Scientist: This site offers an exposed strand whose backbone needs hydrogen-bond partners, surrounded by hydrophobic and charged side chains. How does a 64-residue minibinder suit all of that? The target is a Verrucomicrobiales protein containing the C-terminal domain of the type II secretion protein GspG.

Target sequence: MTRRNQIFLLLGIVSLVASFYFGRPDQAKQAPTPPPAPVEIVRPPPVPAPDSSPIIALPVTEAAATLNATDTLPADDLSTLDLLFAEFRKNHGGNPVGENEEITAALLGKNPKHLAYLPASGPFLDGSRKLIDRWGTPYVFHSLTASRTEIRSAGPDRELWTGDDVTLTP

Starting binder: QLEVIIREEPSYTSYTLKDKDGEILYFIPIPKEKKDLQKYIAKQLEKILYGEIDPKDFDIEDYL

A model of the two together, with the target as the first chain:
Amino acid sequence: MTRRNQIFLLLGIVSLVASFYFGRPDQAKQAPTPPPAPVEIVRPPPVPAPDSSPIIALPVTEAAATLNATDTLPADDLSTLDLLFAEFRKNHGGNPVGENEEITAALLGKNPKHLAYLPASGPFLDGSRKLIDRWGTPYVFHSLTASRTEIRSAGPDRELWTGDDVTLTP
Amino acid sequence: QLEVIIREEPSYTSYTLKDKDGEILYFIPIPKEKKDLQKYIAKQLEKILYGEIDPKDFDIEDYL
């Protein structure tokens, strides 16, 4: 049994139990094994300077500015988002990945290259900095492969996984 | 050291695969009523953790 399998078993059990078990108040009363005697002198790593590099808006932001426009269709919005993902892949070697907020932040320039694919503001962002469809519902981005992501809008009923969802599968 | 995180939401269960540096490799939200798909995804991710499947070869499009 490799060290990886041992770590997985422990982390998998804790993660699954935490999802299931900690849906109630934390009742774990077991004290952990006492840690080894603490090292009296701790040398913290140097605090890195804040990254102040400017965010550079790419030309594709002009296309992104049309998201949720009144003279276009929901399918046009999904095509625009797919274009942003394609441009992101060209510059970063893969799609942005994560929950809506993480993908939105990456598209806004919170990525290692500080390149923005979205304008800083517009009807496509909500107050929580999520990408939203025309009806105000955050998109769900579903990883299909390492390089393909399905984009899902809840549509007019604002309920995900219902008959009026609008999807693009690249 | 890959990591799988499972989160329960009101309408879906999400499965997140992270690398050793904490970078998210996949985010997979599955509706709660699709229990067979949830089981399949959990099994595939387990195979990735045990090294049976390369993370780069992960593909679930046909199961959605």
């Amino acid at each position: 049994m490799t060290r990886r399998n041992q770590i997985f078993l422990l982390l998998g059990i804790v993660s699954l139990v935490a999802s299931f078990y900690f849906g109630r108040p934390d009742q774990a009363k077991q004290a952990p094994t006492p840690p080894p005697a603490p090292v009296e002198i701790v040398r913290p790593p140097p605090v890195p300077a804040p990254d102040s590099s400017p965010i550079i808006a790419l030309p594709v932001t002009e296309a992104a500015a049309t998201l949720n426009a009144t003279d276009t269709l929901p399918a046009d919005d999904l095509s625009t988002l797919d274009l942003l993902f394609a441009e992101f892949r060209k510059n970063h070697g893969g799609n942005p990945v994560g929950e809506n907020e993480e993908i939105t932040a990456a598209l806004l320039g919170k990525n290692p290259k500080h390149l923005a694919y979205l304008p800083a503001s517009g009807p496509f962002l909500d107050g929580s900095r999520k990408l939203i469809d025309r009806w105000g519902t955050p998109y769900v981005f579903h990883s299909l492969t390492a390089s393909r992501t399905e984009i899902r809008s809840a549509g007019p009923d604002r309920e995900l996984w219902t008959g009026d969802d609008v999807t693009l599968t690249p | 050291q890959l990591e799988v995180i499972i989160r329960e939401e009101p309408s879906y269960t999400s499965y997140t695969l992270k690398d050793k540096d904490g970078e998210i490799l996949y985010f997979i939200p599955i509706p709660k009523e699709k229990k067979d798909l949830q089981k399949y995804i959990a099994k595939q991710l387990e195979k990735i953790l045990y090294g049976e499947i390369d993370p780069k070869d992960f593909d679930i499009e046909d199961y959605l």

Colleague: The structures and binding outcomes here are all computed, with nothing measured. The binder's third strand lies along the target strand running from Val140 to Ser143, and its C-terminal loop meets target Leu144. Each variant is built on and compared with the reference, the best design so far.

Scientist: Binder Ile60, in that loop, rests on target His142 and Leu144 and forms a backbone hydrogen bond with Leu144. Is p.Ile60Val an upgrade?

Colleague: No, a predicted downgrade, so Ile60 stays. The variant has no reliable pose. Valine is one carbon shorter, and this version of the interface may need the extra packing.

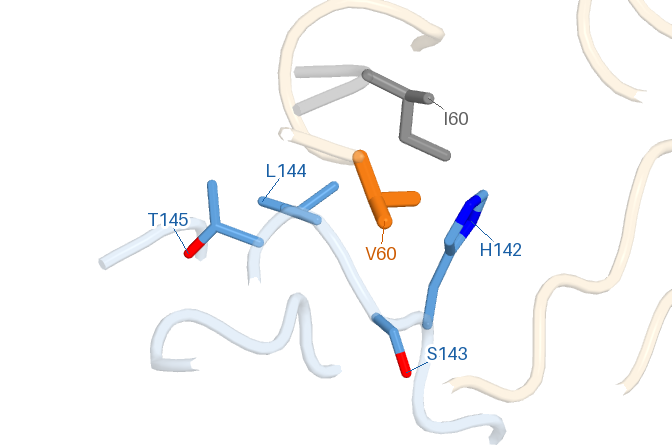
The p.Ile60Val swap near target His142 and Leu144, with the old side chain gray, the new one orange and target residues blue. The close-ups each come from a single predicted structure, whose polar contacts are dashed; the text counts only contacts that most of the models share.

Scientist: Binder Ile6, in the first strand, touches target Leu16. After p.Ile6Val, does binding go down?

Colleague: No, it stays about level in the prediction, and the reference stands. Val6 has no consistent target contact, suggesting that Leu16 contributes little.

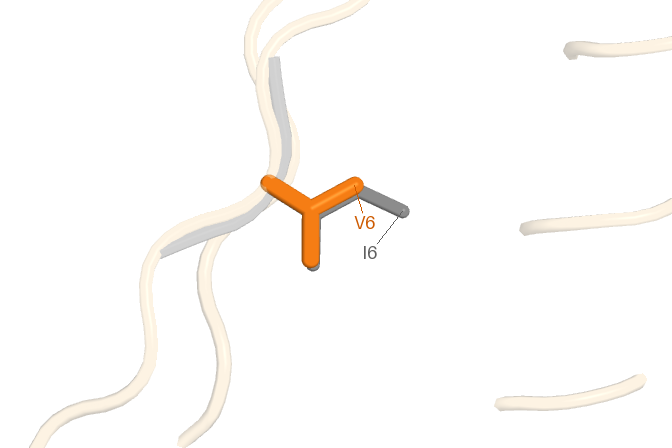
The p.Ile6Val swap, with no target residue close enough to draw.

Scientist: Binder Phe27, in the third strand, lies against target Gly98 and Glu99 and hydrogen-bonds through its backbone to Ser143. Binder Glu61, in the C-terminal loop, touches Leu144 and Thr169 and forms a salt bridge with Arg148. Characterise the outcome of p.Phe27Leu with p.Glu61Phe.

Colleague: Impaired binding is predicted, with no dependable pose, so neither is kept. Losing the flat ring, the charge pair or both could be responsible.

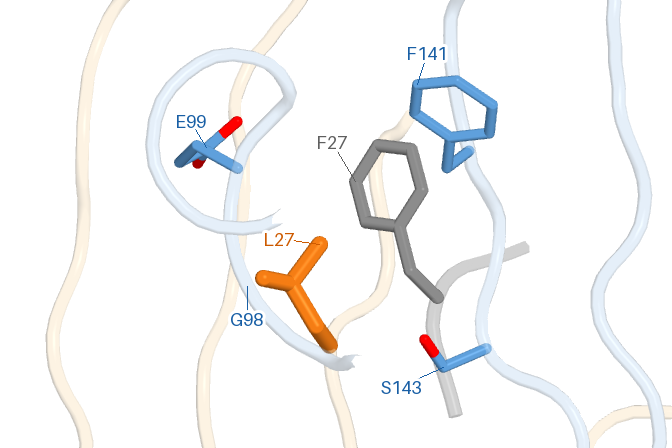
The p.Phe27Leu swap near target Gly98, Glu99 and Ser143.

Scientist: Binder Tyr26, also in the third strand, contacts target Ser143, Thr145 and Ala146, hydrogen-bonding to the Ala146 backbone. Is p.Tyr26Arg an upgrade?

Colleague: Yes, a predicted upgrade, and the new reference. In a shifted pose, Arg26 hydrogen-bonds to the backbone of Ser143 and Leu144 and leans on Thr145. A flexible side chain with several hydrogen-bond donors probably suits the exposed carbonyls there.

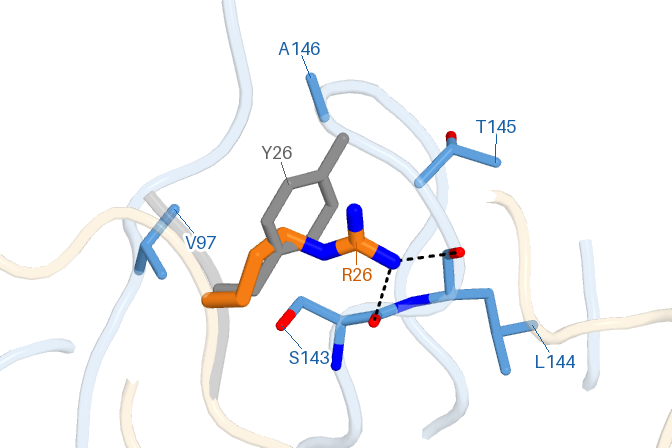
The p.Tyr26Arg swap near target Ser143, Leu144, Thr145 and Ala146.

Scientist: Binder Leu64, at the C-terminus, sits against target His142. Does p.Leu64Phe weaken binding?

Colleague: Yes, predicted binding goes down, and Leu64 stays. No trustworthy pose emerges. The larger, rigid ring may fit poorly beside the histidine.

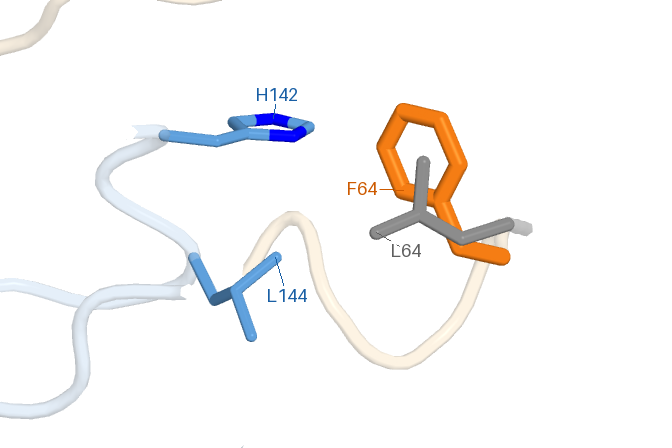
The p.Leu64Phe swap near target His142 and Leu144.

Scientist: Binder Ile60 still has its contacts with target His142 and Leu144. How would you characterise p.Ile60Val with Arg26 in place?

Colleague: Improved binding is predicted, making this the reference. The pose shifts, and Val60 keeps the backbone bond to Leu144 while losing the packing. The same swap hurts alongside Tyr26, so its effect depends on context. Perhaps Arg26, bonding to the same target segment, favors a seating that suits the smaller residue.

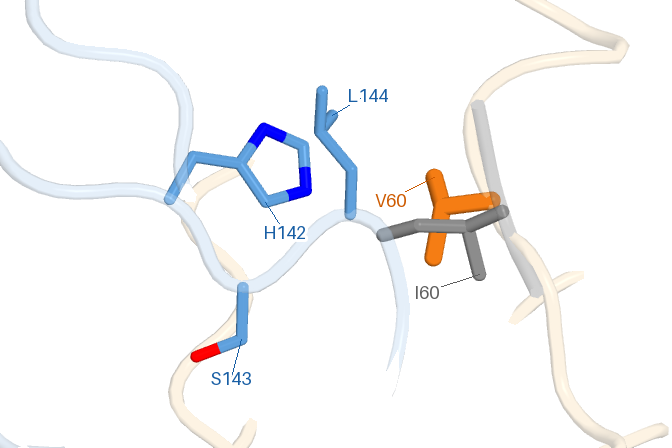
The p.Ile60Val swap near target His142, Ser143 and Leu144.

Scientist: Next door, binder Asp59 touches target Thr145 and pairs with Arg148, while Val60 holds the Leu144 backbone. Is p.Asp59Glu with p.Val60Ala an upgrade?

Colleague: No, a large predicted downgrade, and both are dropped. The pose moves, leaving Glu59 and Ala60 only grazing the target. Binder Arg26 loses its bonds to Ser143 and Leu144, and Glu61 its salt bridge. The longer acid or the smaller hydrophobe may unseat the loop and its neighbors.

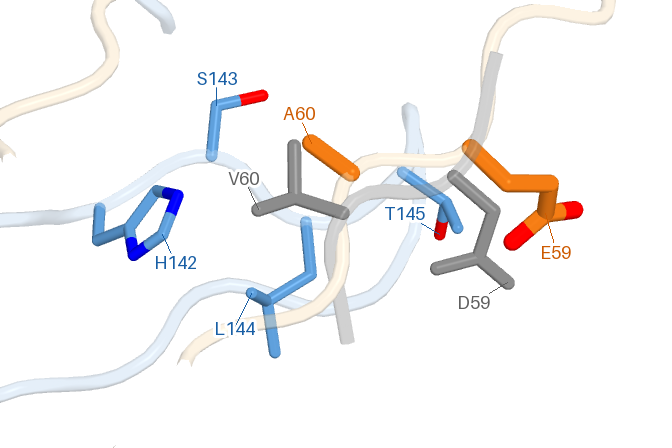
The p.Asp59Glu and p.Val60Ala swaps near target His142, Ser143, Leu144 and Thr145.

Scientist: Binder Ile24, in the loop before the third strand, rests on target Val97 and Gly98. Does binding fall after p.Ile24Pro?

Colleague: No, it is predicted to rise instead, and Pro24 joins the reference. It touches the same residues, but the pose adjusts: binder Arg26 gains a hydrogen bond to the Thr145 backbone, and binder Pro29 gains contact with Trp161. Proline's restricted backbone may help position the strand.

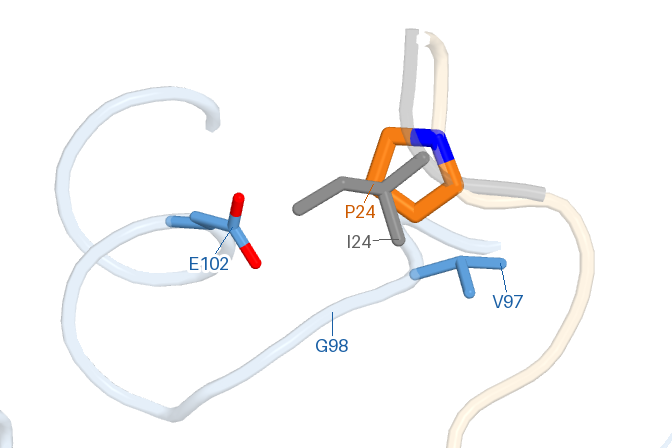
The p.Ile24Pro swap near target Val97 and Gly98.

Scientist: Binder Ile5, in the first strand, has no regular target contact, while Phe27 covers Gly98 and Glu99 and bonds to Ser143. Characterise p.Ile5Met with p.Phe27Asn.

Colleague: Impaired binding in the prediction, so the reference holds. Met5 also lacks contacts. Asn27 keeps the Ser143 bonds and adds others to the Gly98 and Phe141 backbone, but stops packing on Glu99. The shifted binder loses its Arg26 contacts with Thr145 and its Pro29 contact with Trp161, while binder Arg7 gains a salt bridge to Glu101 but nears the like-charged Lys130. Extra hydrogen bonds may not replace a ring, though Met5 could share the blame.

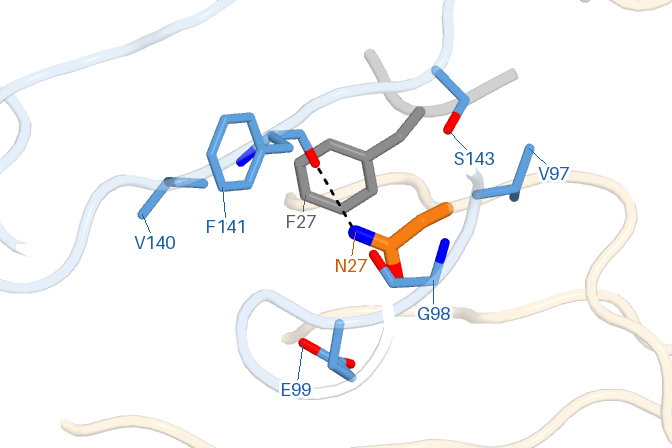
The p.Phe27Asn swap near target Gly98, Glu99, Phe141 and Ser143.

Scientist: Binder Pro24 and Phe27 together cover target Val97 through Glu99. Is p.Pro24Ile with p.Phe27Ile an upgrade?

Colleague: No, a large predicted downgrade with no credible pose, and neither carries forward. It undoes the helpful proline and removes the ring, so both swaps plausibly contribute.

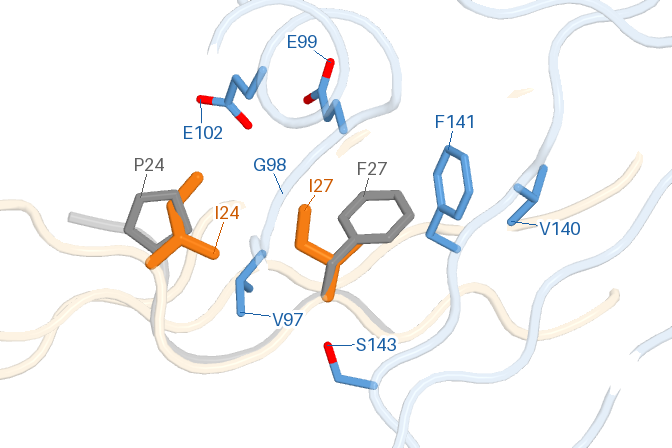
The p.Pro24Ile and p.Phe27Ile swaps near target Val97, Gly98, Glu99 and Ser143.

Scientist: Binder Leu49 and Tyr50 are in the helix, without lasting target contacts. Does p.Leu49Val with p.Tyr50Asn lower binding?

Colleague: No, modelled binding goes up instead, and both enter the reference. The pose shifts, but neither new residue engages the target, so the contacts don't explain the gain.

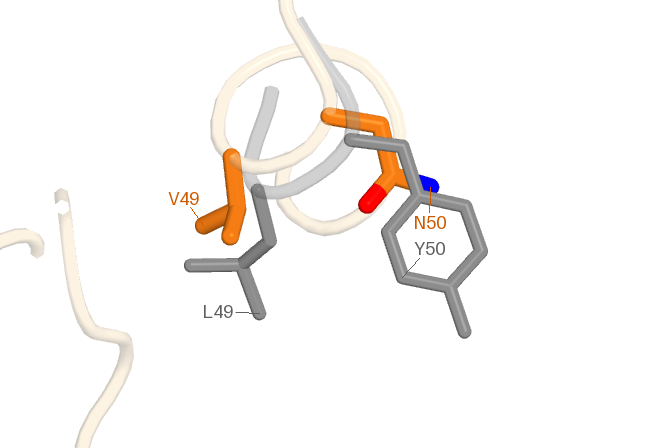
The p.Leu49Val and p.Tyr50Asn swaps, with no target residue close enough to draw.

Scientist: Binder Ile41 is another helix residue with no consistent target contact. What is the outcome of p.Ile41Met?

Colleague: Impaired binding is predicted, so Ile41 stays. Met41 doesn't engage the target either, yet the pose moves. Altered packing within the binder is only a guess.

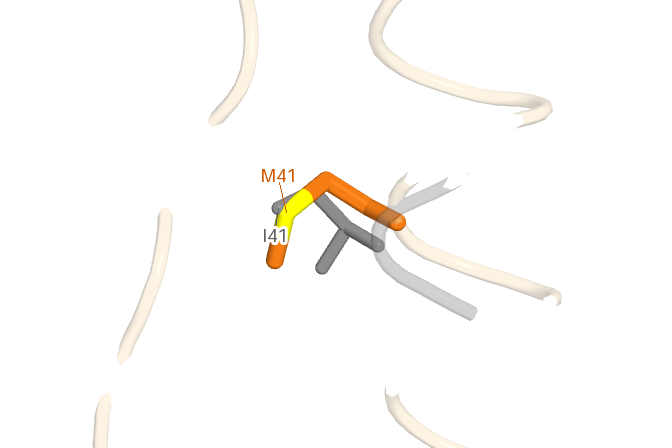
The p.Ile41Met swap, with no target residue close enough to draw.

Scientist: Binder Lys34, in a loop, has no regular partner on the target. Is the charge reversal p.Lys34Glu an upgrade?

Colleague: No, more of a predicted sidegrade, and it isn't kept. Glu34 finds no partner either, which probably explains the tolerance. The pose shifts, and binder Lys56 loses contact with target Ala146.

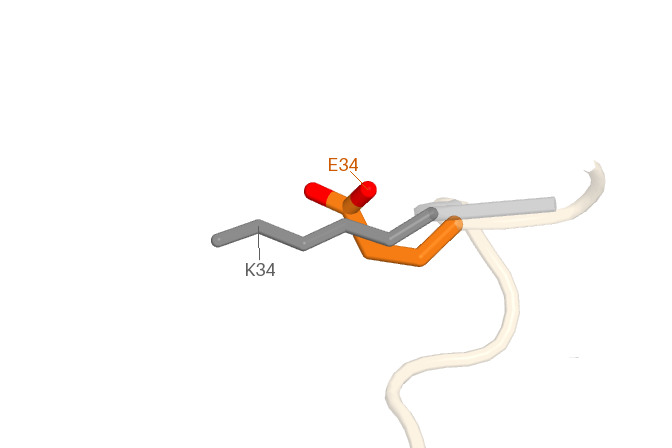
The p.Lys34Glu swap, with no target residue close enough to draw.

Scientist: Binder Arg7, in the first strand, lies against target Glu99 and forms a salt bridge with it. After p.Arg7Gly, does binding drop?

Colleague: Yes, predicted binding drops sharply, with no reliable pose, so Arg7 stays. Glycine removes the charge pair and may also loosen the strand.

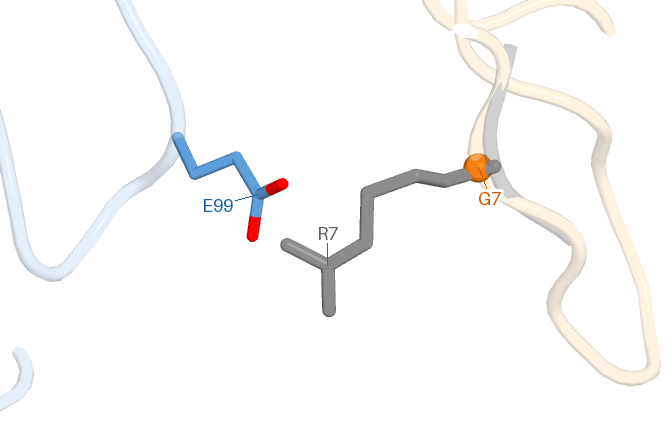
The p.Arg7Gly swap near target Glu99.

Scientist: In the third strand, binder Phe27 meets target Gly98, Glu99 and Ser143, and Pro31 rests on Trp161. Characterise p.Phe27Ile with p.Pro31Ile.

Colleague: Greatly impaired binding is predicted, without a dependable pose, and both are discarded. Isoleucine may fit poorly over Gly98 or be no substitute for proline against tryptophan; the pair cannot separate those effects.

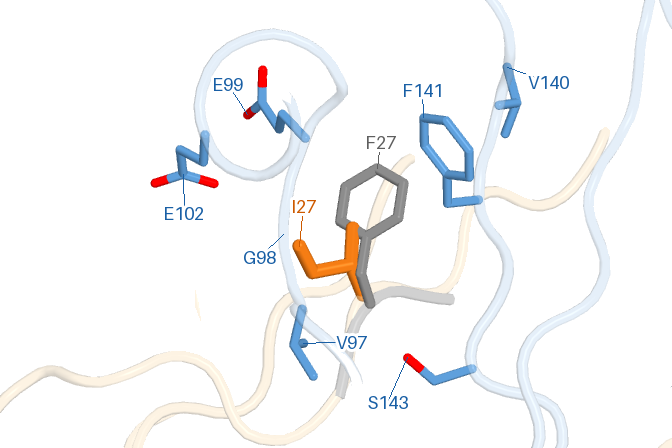
The p.Phe27Ile swap near target Gly98, Glu99 and Ser143.

Scientist: In the C-terminal loop, binder Lys56 touches target Ala146, and Phe58 just brushes Leu144 and Thr145. Is p.Lys56Arg with p.Phe58Met an upgrade?

Colleague: No, a large predicted downgrade, leaving the reference unchanged. Neither new residue keeps contact. The shifted binder gains a salt bridge from its Lys18 to target Glu102, but Arg26 stops packing on Ser143, Thr145 and Ala146. Phe58 may brace the loop internally, though neither swap is isolated.

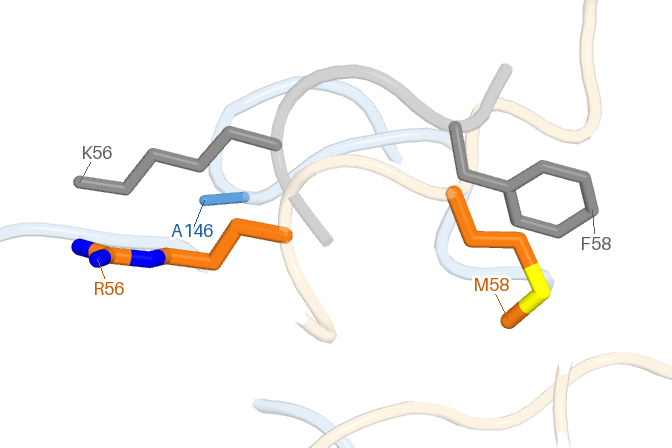
The p.Lys56Arg and p.Phe58Met swaps near target Ala146.

Scientist: Binder Phe27 still lies on target Gly98 and Glu99 and bonds to Ser143. Does p.Phe27Leu alone reduce binding?

Colleague: Yes, predicted binding falls steeply, so Phe27 stays. Leu27 touches the same residues but loses a bond to Ser143 as the pose shifts. Binder Arg7 trades Glu99 for Glu101, near Lys130, and Arg26 stops packing on Ser143 and Thr145. A new bond from binder Ser14 to Glu99 doesn't compensate. Hydrophobicity alone seems insufficient; a flat ring probably fits better over glycine.

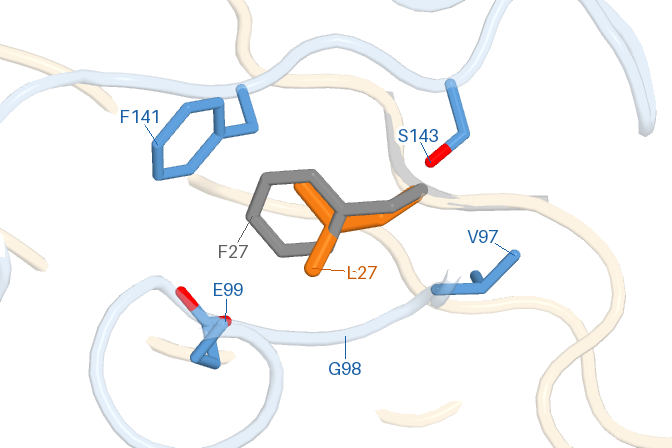
The p.Phe27Leu swap near target Gly98, Glu99 and Ser143.

Scientist: Binder Arg7 packs and pairs with target Glu99, while binder Glu61 touches Leu144 and pairs with Arg148. Characterise p.Arg7Lys with p.Glu61Ser.

Colleague: Improved binding is predicted, and both join the reference. Lys7 keeps the salt bridge, and Ser61 still touches Leu144. In the shifted pose, binder Asp59 pairs with Arg148 and Val60 packs on His142, while Arg26 and Lys56 leave Ala146. Both target charges keep partners and the loop may settle better, but neither swap can take sole credit.

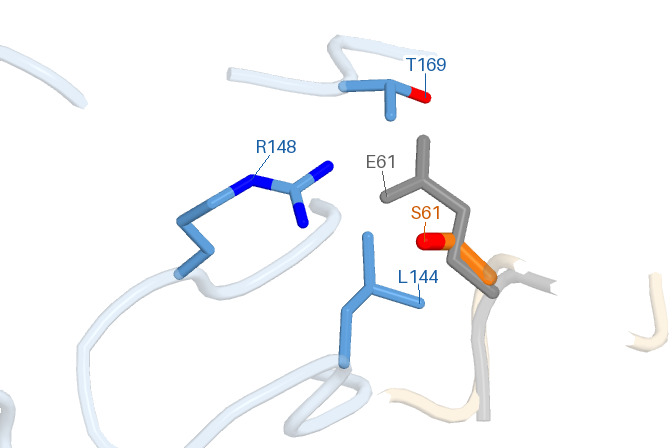
The p.Glu61Ser swap near target Leu144, Arg148 and Thr169.

Scientist: Binder Phe27 retains its contacts with target Gly98, Glu99 and Ser143. Is p.Phe27Tyr an upgrade?

Colleague: No, a predicted sidegrade, so Phe27 remains. Tyr27 makes the same contacts, suggesting that the ring matters and the hydroxyl adds little.

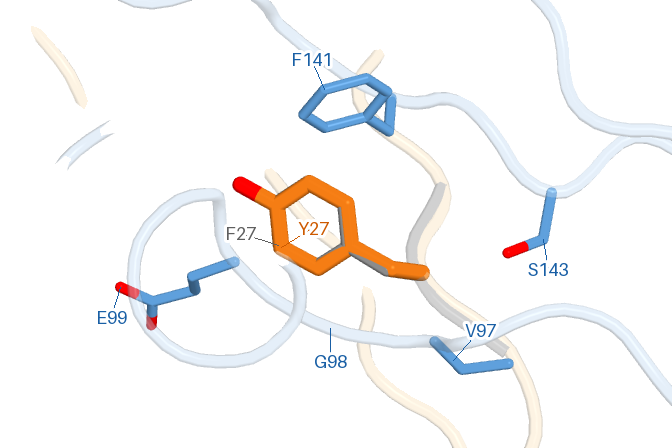
The p.Phe27Tyr swap near target Gly98, Glu99 and Ser143.

Scientist: Which design is best overall?

Colleague: The one carrying p.Arg7Lys, p.Ile24Pro, p.Tyr26Arg, p.Leu49Val, p.Tyr50Asn, p.Ile60Val and p.Glu61Ser. It is predicted to bind far better than the start, with a confidently modelled interface.

Final binder: QLEVIIKEEPSYTSYTLKDKDGEPLRFIPIPKEKKDLQKYIAKQLEKIVNGEIDPKDFDVSDYL

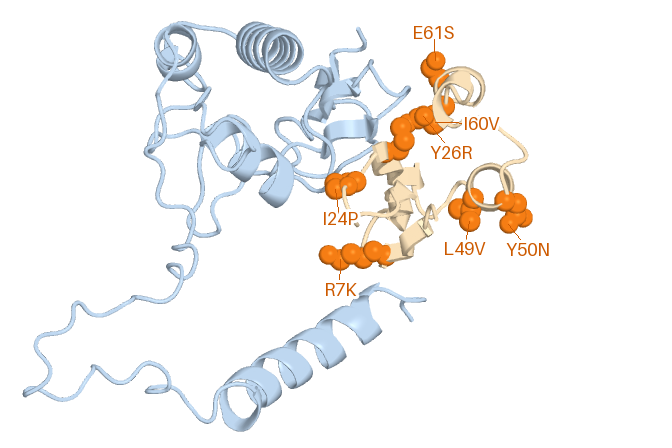
The whole final complex, with the target pale blue, the binder pale orange and side chains that differ from the start as orange spheres.

Scientist: What does this target want from a binder?

Colleague: The predictions favor backbone pairing with target Ser143 and Leu144, from binder positions 27 and 60. Around that, they favor an aromatic ring at 27 over Gly98 and Glu99, arginine at 26 to bond with the target backbone, and proline at 24 beside Val97. Position 60 suits valine once Arg26 is present. The favored design also gives target Glu99 a positive partner at 7 and Arg148 an acidic one at 59.

Binder Tyr12, Pro29 and Pro31 cover target Trp161, and Ile28 and Leu64 meet His142, although most of these are never varied alone. The predictions argue against leucine at 27, glycine at 7, phenylalanine at 64 and methionine at 41. Isoleucine or asparagine at 27, and the combinations Glu59 with Ala60 and Arg56 with Met58, also fare poorly, though only as paired swaps.